# Fitting a helical minibinder to a bacterial HIT family protein

The site on this bacterial HIT family protein poses a mixed chemical problem. Leucines and alanines from a helix and a neighbouring strand form a greasy patch, with acidic side chains, a histidine and an arginine around it. A binder has to cover the nonpolar surface while accommodating polar groups that would otherwise be content in water.

Target sequence: MRDVVCPFCDLPDSRVVLANDLAFVLRDAYPVSPGHTLVIPRRHVASYADVKPAEREAMFALLDLARHELAATFAVDGFNIGINDGRAAGQTVMHVHMHLIPRFVGDVADPRGGVRWVIPAKARYWD

Starting binder, 63 residues: MREEFLKMANDILKAAKEIRKEAQKAFNNDKGGDKTLLVKIHKKATKIEVKTKRLIKFIKKNL

A model of the two together, with the target as the first chain:
Amino acid sequence: MRDVVCPFCDLPDSRVVLANDLAFVLRDAYPVSPGHTLVIPRRHVASYADVKPAEREAMFALLDLARHELAATFAVDGFNIGINDGRAAGQTVMHVHMHLIPRFVGDVADPRGGVRWVIPAKARYWD
Amino acid sequence: MREEFLKMANDILKAAKEIRKEAQKAFNNDKGGDKTLLVKIHKKATKIEVKTKRLIKFIKKNL
């Protein structure tokens, strides 16, 4: 067992926004936008590749609810949705978490590219 | 007494889980009319579930 405590396994009940049998939703501790949300399987599993079919179904069911909840709460104009799967992709907490990031018109000067910016040198495909 | 409290709390927990599952099912099948309300219902049921789980832990530890 590693010495590092997983922040999602011992999460205080008060932080849970939505839940079902296999997954839960909370706000990101380091939000990049108002309402930045995480969808997380209850089981401690490090890679999305090891998430079971039922767990994927449970996670996406909560994603759909969370999108609606955020739209009602923050007047969201769009979303970026993604998973950092593996240390090479920037995963630092080794318990799968799917990011749901609200986006608002004007929150950056040019929003083109979206998730392509994970590799900045290759993000642009336009002039 | 303790057993009776646990039975009551577990019944509440079970009811909360049923409510959120029905709200999820209705949300999935909704054609656009009631989705905001269904999310609100799901959130309230989640809150009840969370608080009831805390109550069960308290009963087991302290009673």
């Amino acid at each position: 067992m590693r010495d590092v405590v997983c922040p999602f396994c011992d999460l205080p009940d008060s932080r849970v926004v939505l839940a079902n049998d296999l997954a839960f939703v909370l706000r990101d501790a380091y939000p990049v936008s108002p309402g930045h949300t995480l969808v997380i399987p209850r089981r401690h599993v490090a890679s999305y590749a090891d998430v079971k079919p039922a767990e994927r179904e449970a996670m996406f069911a909560l994603l759909d609810l969370a999108r609606h909840e955020l739209a009602a709460t923050f007047a969201v104009d769009g979303f970026n949705i993604g998973i950092n799967d593996g240390r090479a992709a920037g995963q630092t907490v080794m318990h799968v978490h799917m990011h749901l990031i609200p986006r608002f018109v004007g929150d950056v000067a040019d929003p083109r590219g979206g998730v392509r910016w994970v590799i900045p040198a290759k993000a642009r495909y336009w002039d | 007494m303790r057993e009776e409290f646990l039975k009551m709390a577990n019944d509440i927990l079970k009811a909360a889980k049923e409510i959120r599952k029905e709200a999820q099912k209705a949300f999935n099948n909704d054609k656009g009319g009631d989705k905001t309300l269904l999310v609100k219902i799901h959130k309230k049921a989640t809150k009840i579930e969370v608080k009831t789980k805390r109550l069960i832990k308290f009963i087991k530890k302290n009673l």

All structures and binding effects described here come from computation, not from experiment. Each trial makes one or more swaps in the parent sequence, the best binder up to that point.

## The target helix and the acidic loop

Trial 1 combines F27Q/K35F/K57N, and predicted affinity falls sharply. In the parent sequence, F27 on binder helix 1 lies against target D64, L65 and H68. On helix 2, K35 also meets target H68, while K57 has no lasting partner. The variant cannot be placed reliably on the target. Losing the aromatic ring is a plausible cause, but the swaps are not separated here.

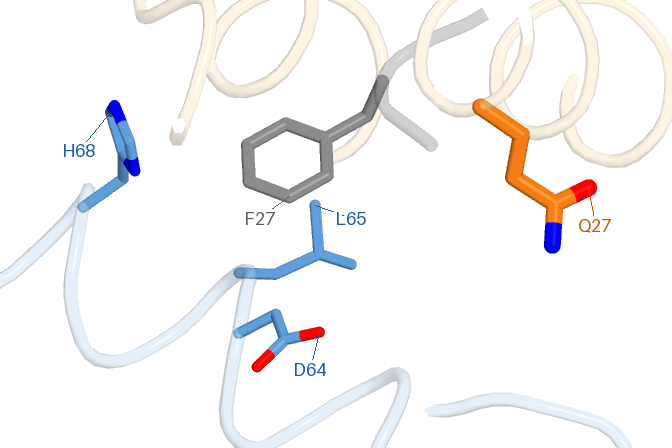
F27Q laid onto the parent's pose near D64, L65 and H68, with the old side chain gray, the new one orange and target residues blue. Each close-up shows one of several predicted models, with close polar atoms joined by dashes; some don't hold up in repeat predictions, and the text doesn't count them.

Trial 2, K21R, leaves computed binding about the same, and the lysine stays. Either side chain reaches from helix 1 to form a salt bridge with D21 in a target loop, so the two positive groups seem interchangeable.

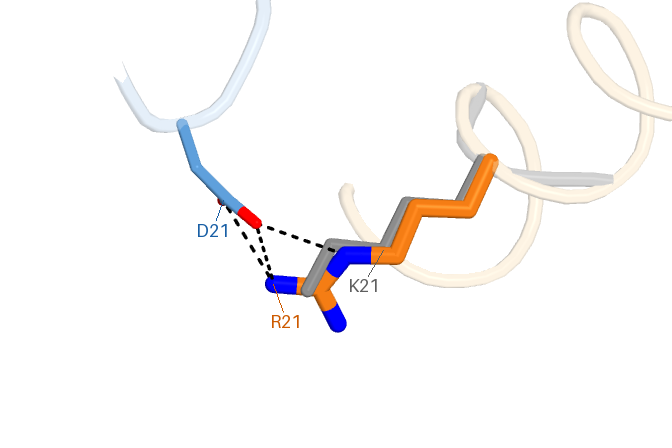
K21R beside target D21.

## The leucine patch and its borders

With V39F in trial 3, computed binding goes down steeply. The valine on helix 2 nestles against target L65, H68 and E69, whereas the variant has no dependable binding arrangement. A phenyl ring is probably too bulky for this space.

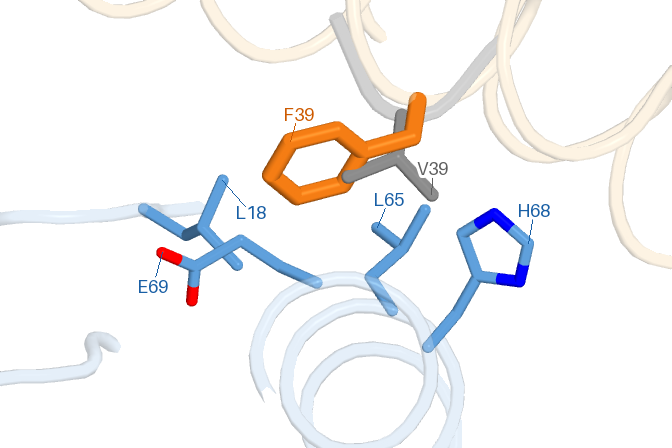
V39F among target L18, L65, H68 and E69.

Trial 4 makes H42Y, which is predicted to boost binding. The histidine on helix 2 touches target L18 and L65. Tyrosine keeps both, extends to A19 and L62, and hydrogen-bonds to the A19 backbone. It appears to suit the junction of strand and helix, offering a ring to the leucines and a hydroxyl to the main chain. Although binder Q24 loosens its hold on target A61 and L65, this variant becomes the parent sequence.

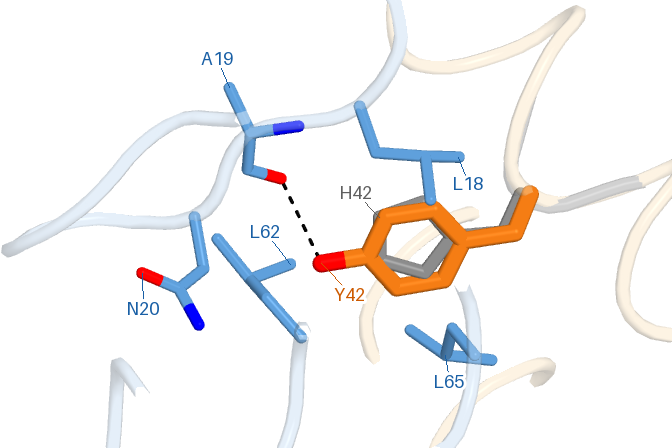
H42Y with target L18, A19, L62 and L65.

In trial 5, F27I is expected to reduce affinity. Phenylalanine spans target D64, L65 and H68, but isoleucine reaches only L65. Hydrophobicity alone seems insufficient without the breadth of the ring, and F27 stays.

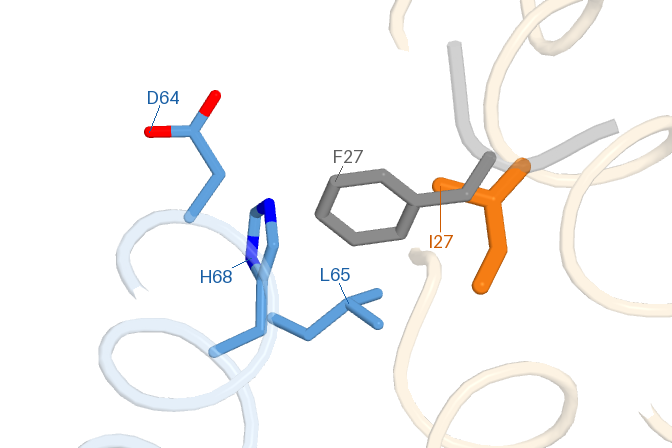
F27I opposite target D64, L65 and H68.

The R20V variant of trial 6 is predicted to bind more weakly. From helix 1, arginine rests against target N20 and pairs with D21, while valine merely grazes A19. The likely trouble is that a short nonpolar side chain gives up these interactions and supplies little in return.

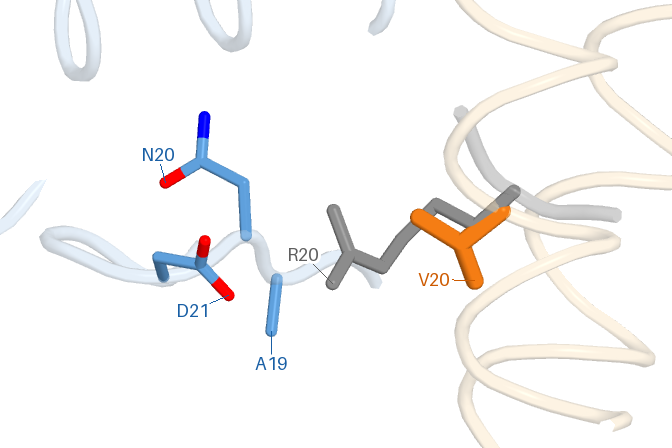
R20V near target A19, N20 and D21.

## The periphery

Trial 7 tests M8I, with little change in predicted affinity. Neither side chain at this helix 1 position makes sustained contact with the target, and the methionine remains.

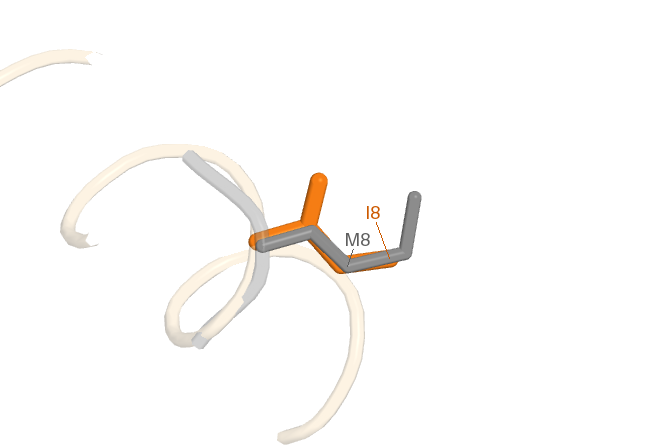
M8I, with no target residue near enough to draw.

After D34Q in trial 8, computed binding holds level. Neither residue engages the target from this spot on helix 2. Elsewhere, binder Q24 regains target L65 and binder T36 hydrogen-bonds to target H68, but these contacts bring no evident benefit and the swap is set aside.

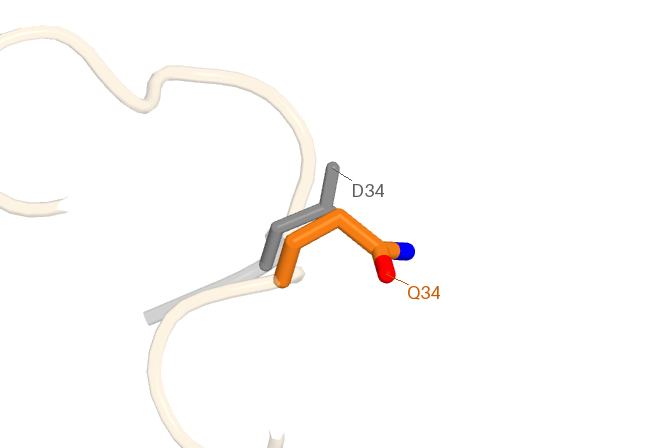
D34Q, with no target residue within drawing range.

R54H, in trial 9, also makes no appreciable difference to predicted binding and is not kept. Arginine on helix 2 lies against target D13, which histidine only brushes, suggesting that this contact contributes little.

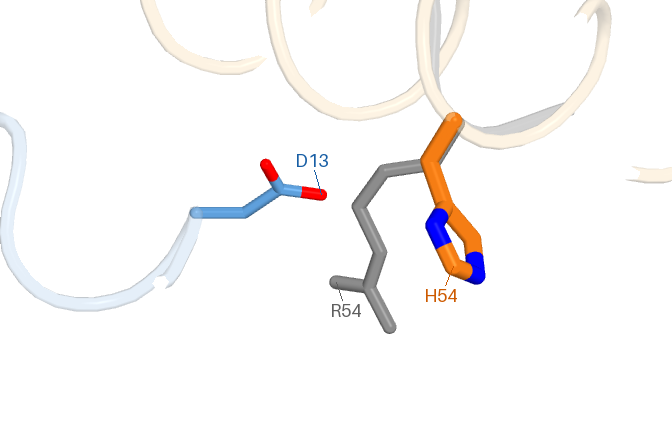
R54H next to target D13.

## Along the target strand

Trial 10 introduces K43W, and predicted affinity falls a long way. The lysine on helix 2 lies across target L18 and E69 and forms a salt bridge with the glutamate. Tryptophan touches target V17 and L18 but abandons E69, and binder T46 loses its contact with target A19. Extra nonpolar surface apparently cannot replace a slender chain with a charged tip.

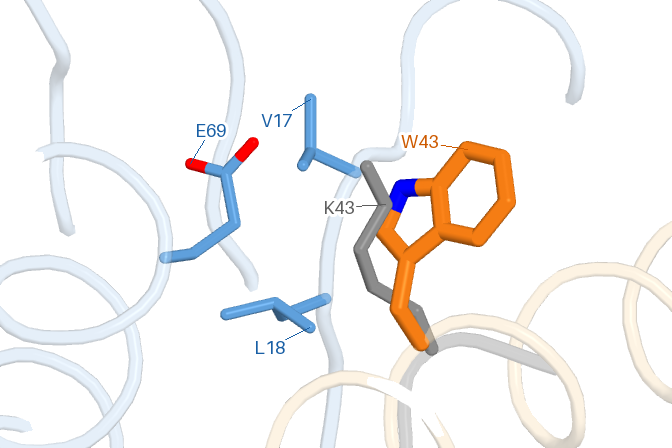
K43W with target V17, L18 and E69.

In trial 11, Y42R is predicted to diminish binding greatly. Tyrosine fits among target L18, A19, L62 and L65, whereas no trustworthy placement emerges for the arginine variant. Burying a charge among leucines would be costly, which may explain the result.

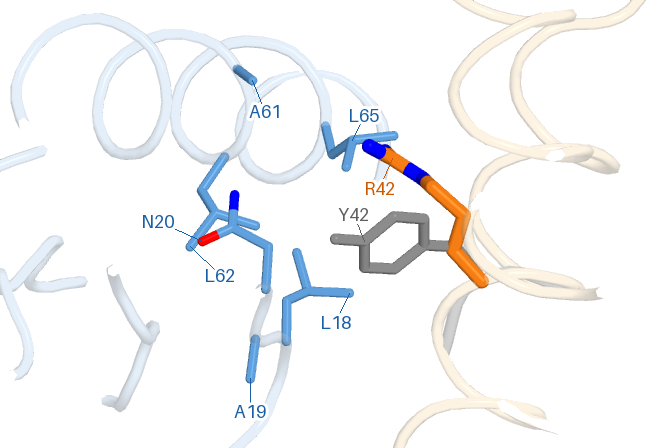
Y42R laid onto the parent's pose near target L18, A19, L62 and L65.

Trial 12 combines R20Q/Q24Y/D34Q, and computed binding goes up. Binder Q20 trades the arginine's contacts with target N20 and D21 for a hydrogen bond to the A19 backbone. One turn along helix 1, Y24 settles onto target A61 and L65, which the glutamine only skims in the parent sequence. Binder Q34 still has no steady partner, while binder E49 gains a salt bridge to target R42.

Since D34Q alone is neutral, the helix 1 swaps are the likelier contributors, though neither is isolated. Unlike valine at position 20, glutamine replaces the lost salt bridge with another polar interaction. All three swaps enter the parent sequence.

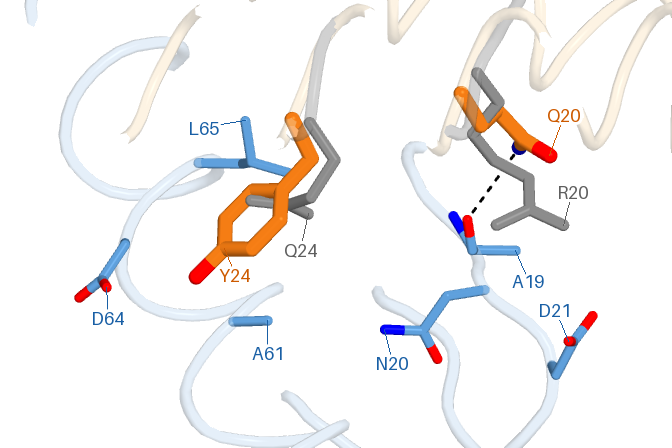
R20Q and Q24Y facing target A19, N20, D21, A61 and L65.

## Outer positions and the charged rim

Trial 13 reverses a charge with E18K, and predicted affinity is essentially unchanged. This helix 1 position has no persistent target contact with either charge, and the glutamate stays.

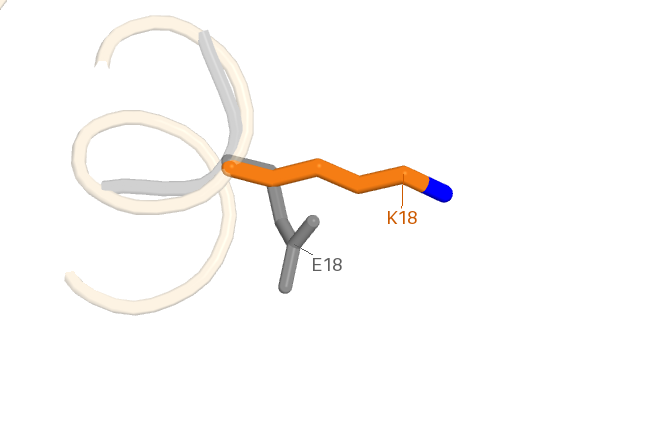
E18K, with no target residue close enough to show.

For M8I/K31T/K53E in trial 14, computed binding again stays about level. Binder position 8 and loop position 31 remain unengaged. On helix 2, K53 sits near the like charge of target R42, so glutamate might seem an obvious remedy, yet it makes only glancing contact with that arginine. None of the swaps is carried forward.

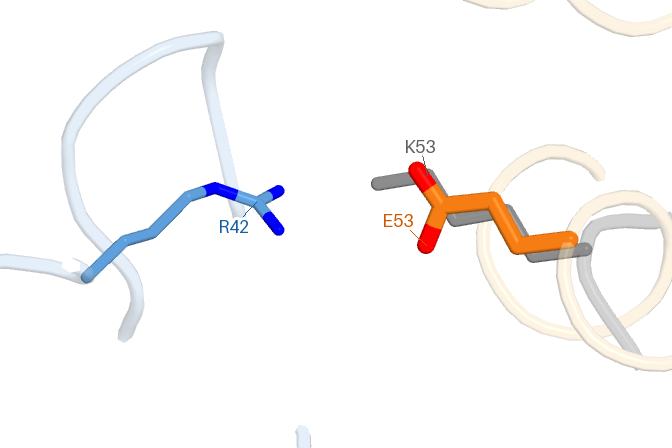
K53E beside target R42.

Trial 15, T36D/K53E/K57R, is expected to reduce affinity. Binder T36 only grazes target A72, whereas D36 hydrogen-bonds to target H68. Binder E53 removes the like charge near target R42 but finds no regular partner. Meanwhile, binder R57 gains a salt bridge to target D13, and binder Y24 a hydrogen bond to target D64. These apparently favorable contacts do not explain the loss, and the parent sequence stands.

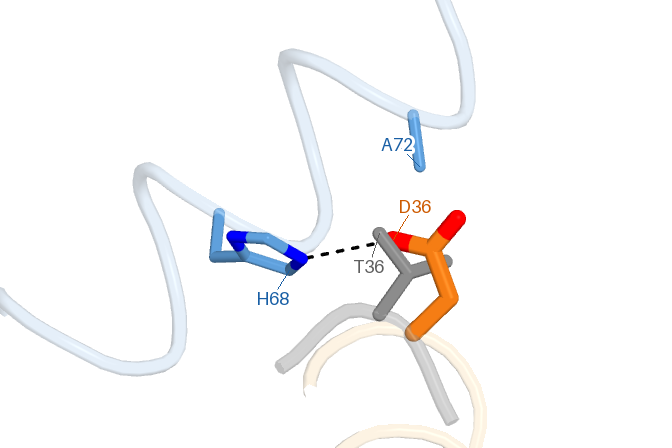
T36D near target H68 and A72.

## Between strand and helix

With Y42L in trial 16, the binder is predicted to bind far more weakly. Leucine retains target L65 but loses L18, A19, L62 and the backbone hydrogen bond, and binder F27 slips away from target D64. Taken with histidine and arginine, this suggests that the position needs tyrosine's combination of reach, ring and uncharged polar tip.

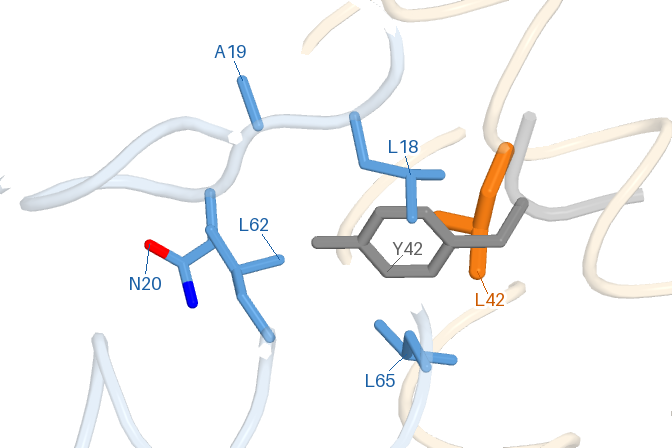
Y42L among target L18, A19, L62 and L65.

## The interface as a whole

The best design comes from trial 12 and carries R20Q/Q24Y/D34Q/H42Y relative to the start. Its predicted affinity is far higher than that of the starting binder, and its interface is modelled with confidence.

Final binder: MREEFLKMANDILKAAKEIQKEAYKAFNNDKGGQKTLLVKIYKKATKIEVKTKRLIKFIKKNL

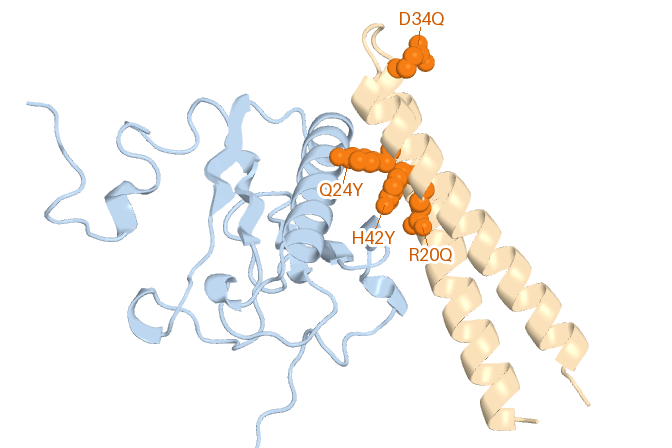
The final complex, with the target pale blue, the binder pale orange and side chains that differ from the start as orange spheres.

The predictions favor aromatic cover around target L65. Binder position 42 is best served by a tyrosine that bridges the leucines and reaches the backbone of target A19, and position 27 by a broad phenylalanine. Beside them, the models prefer a compact valine at 39 and a lysine at 43 that pairs with target E69. Glutamine at binder 20 and tyrosine at 24 are favored as part of a combination, while either lysine or arginine at 21 serves target D21.

The same predictions argue against bulk at binder 39, tryptophan at 43, a charged or shorter aliphatic residue at 42, loss of the ring at 27, and a small nonpolar residue at 20. Extra polar contacts around the rim are no guarantee of tighter computed binding.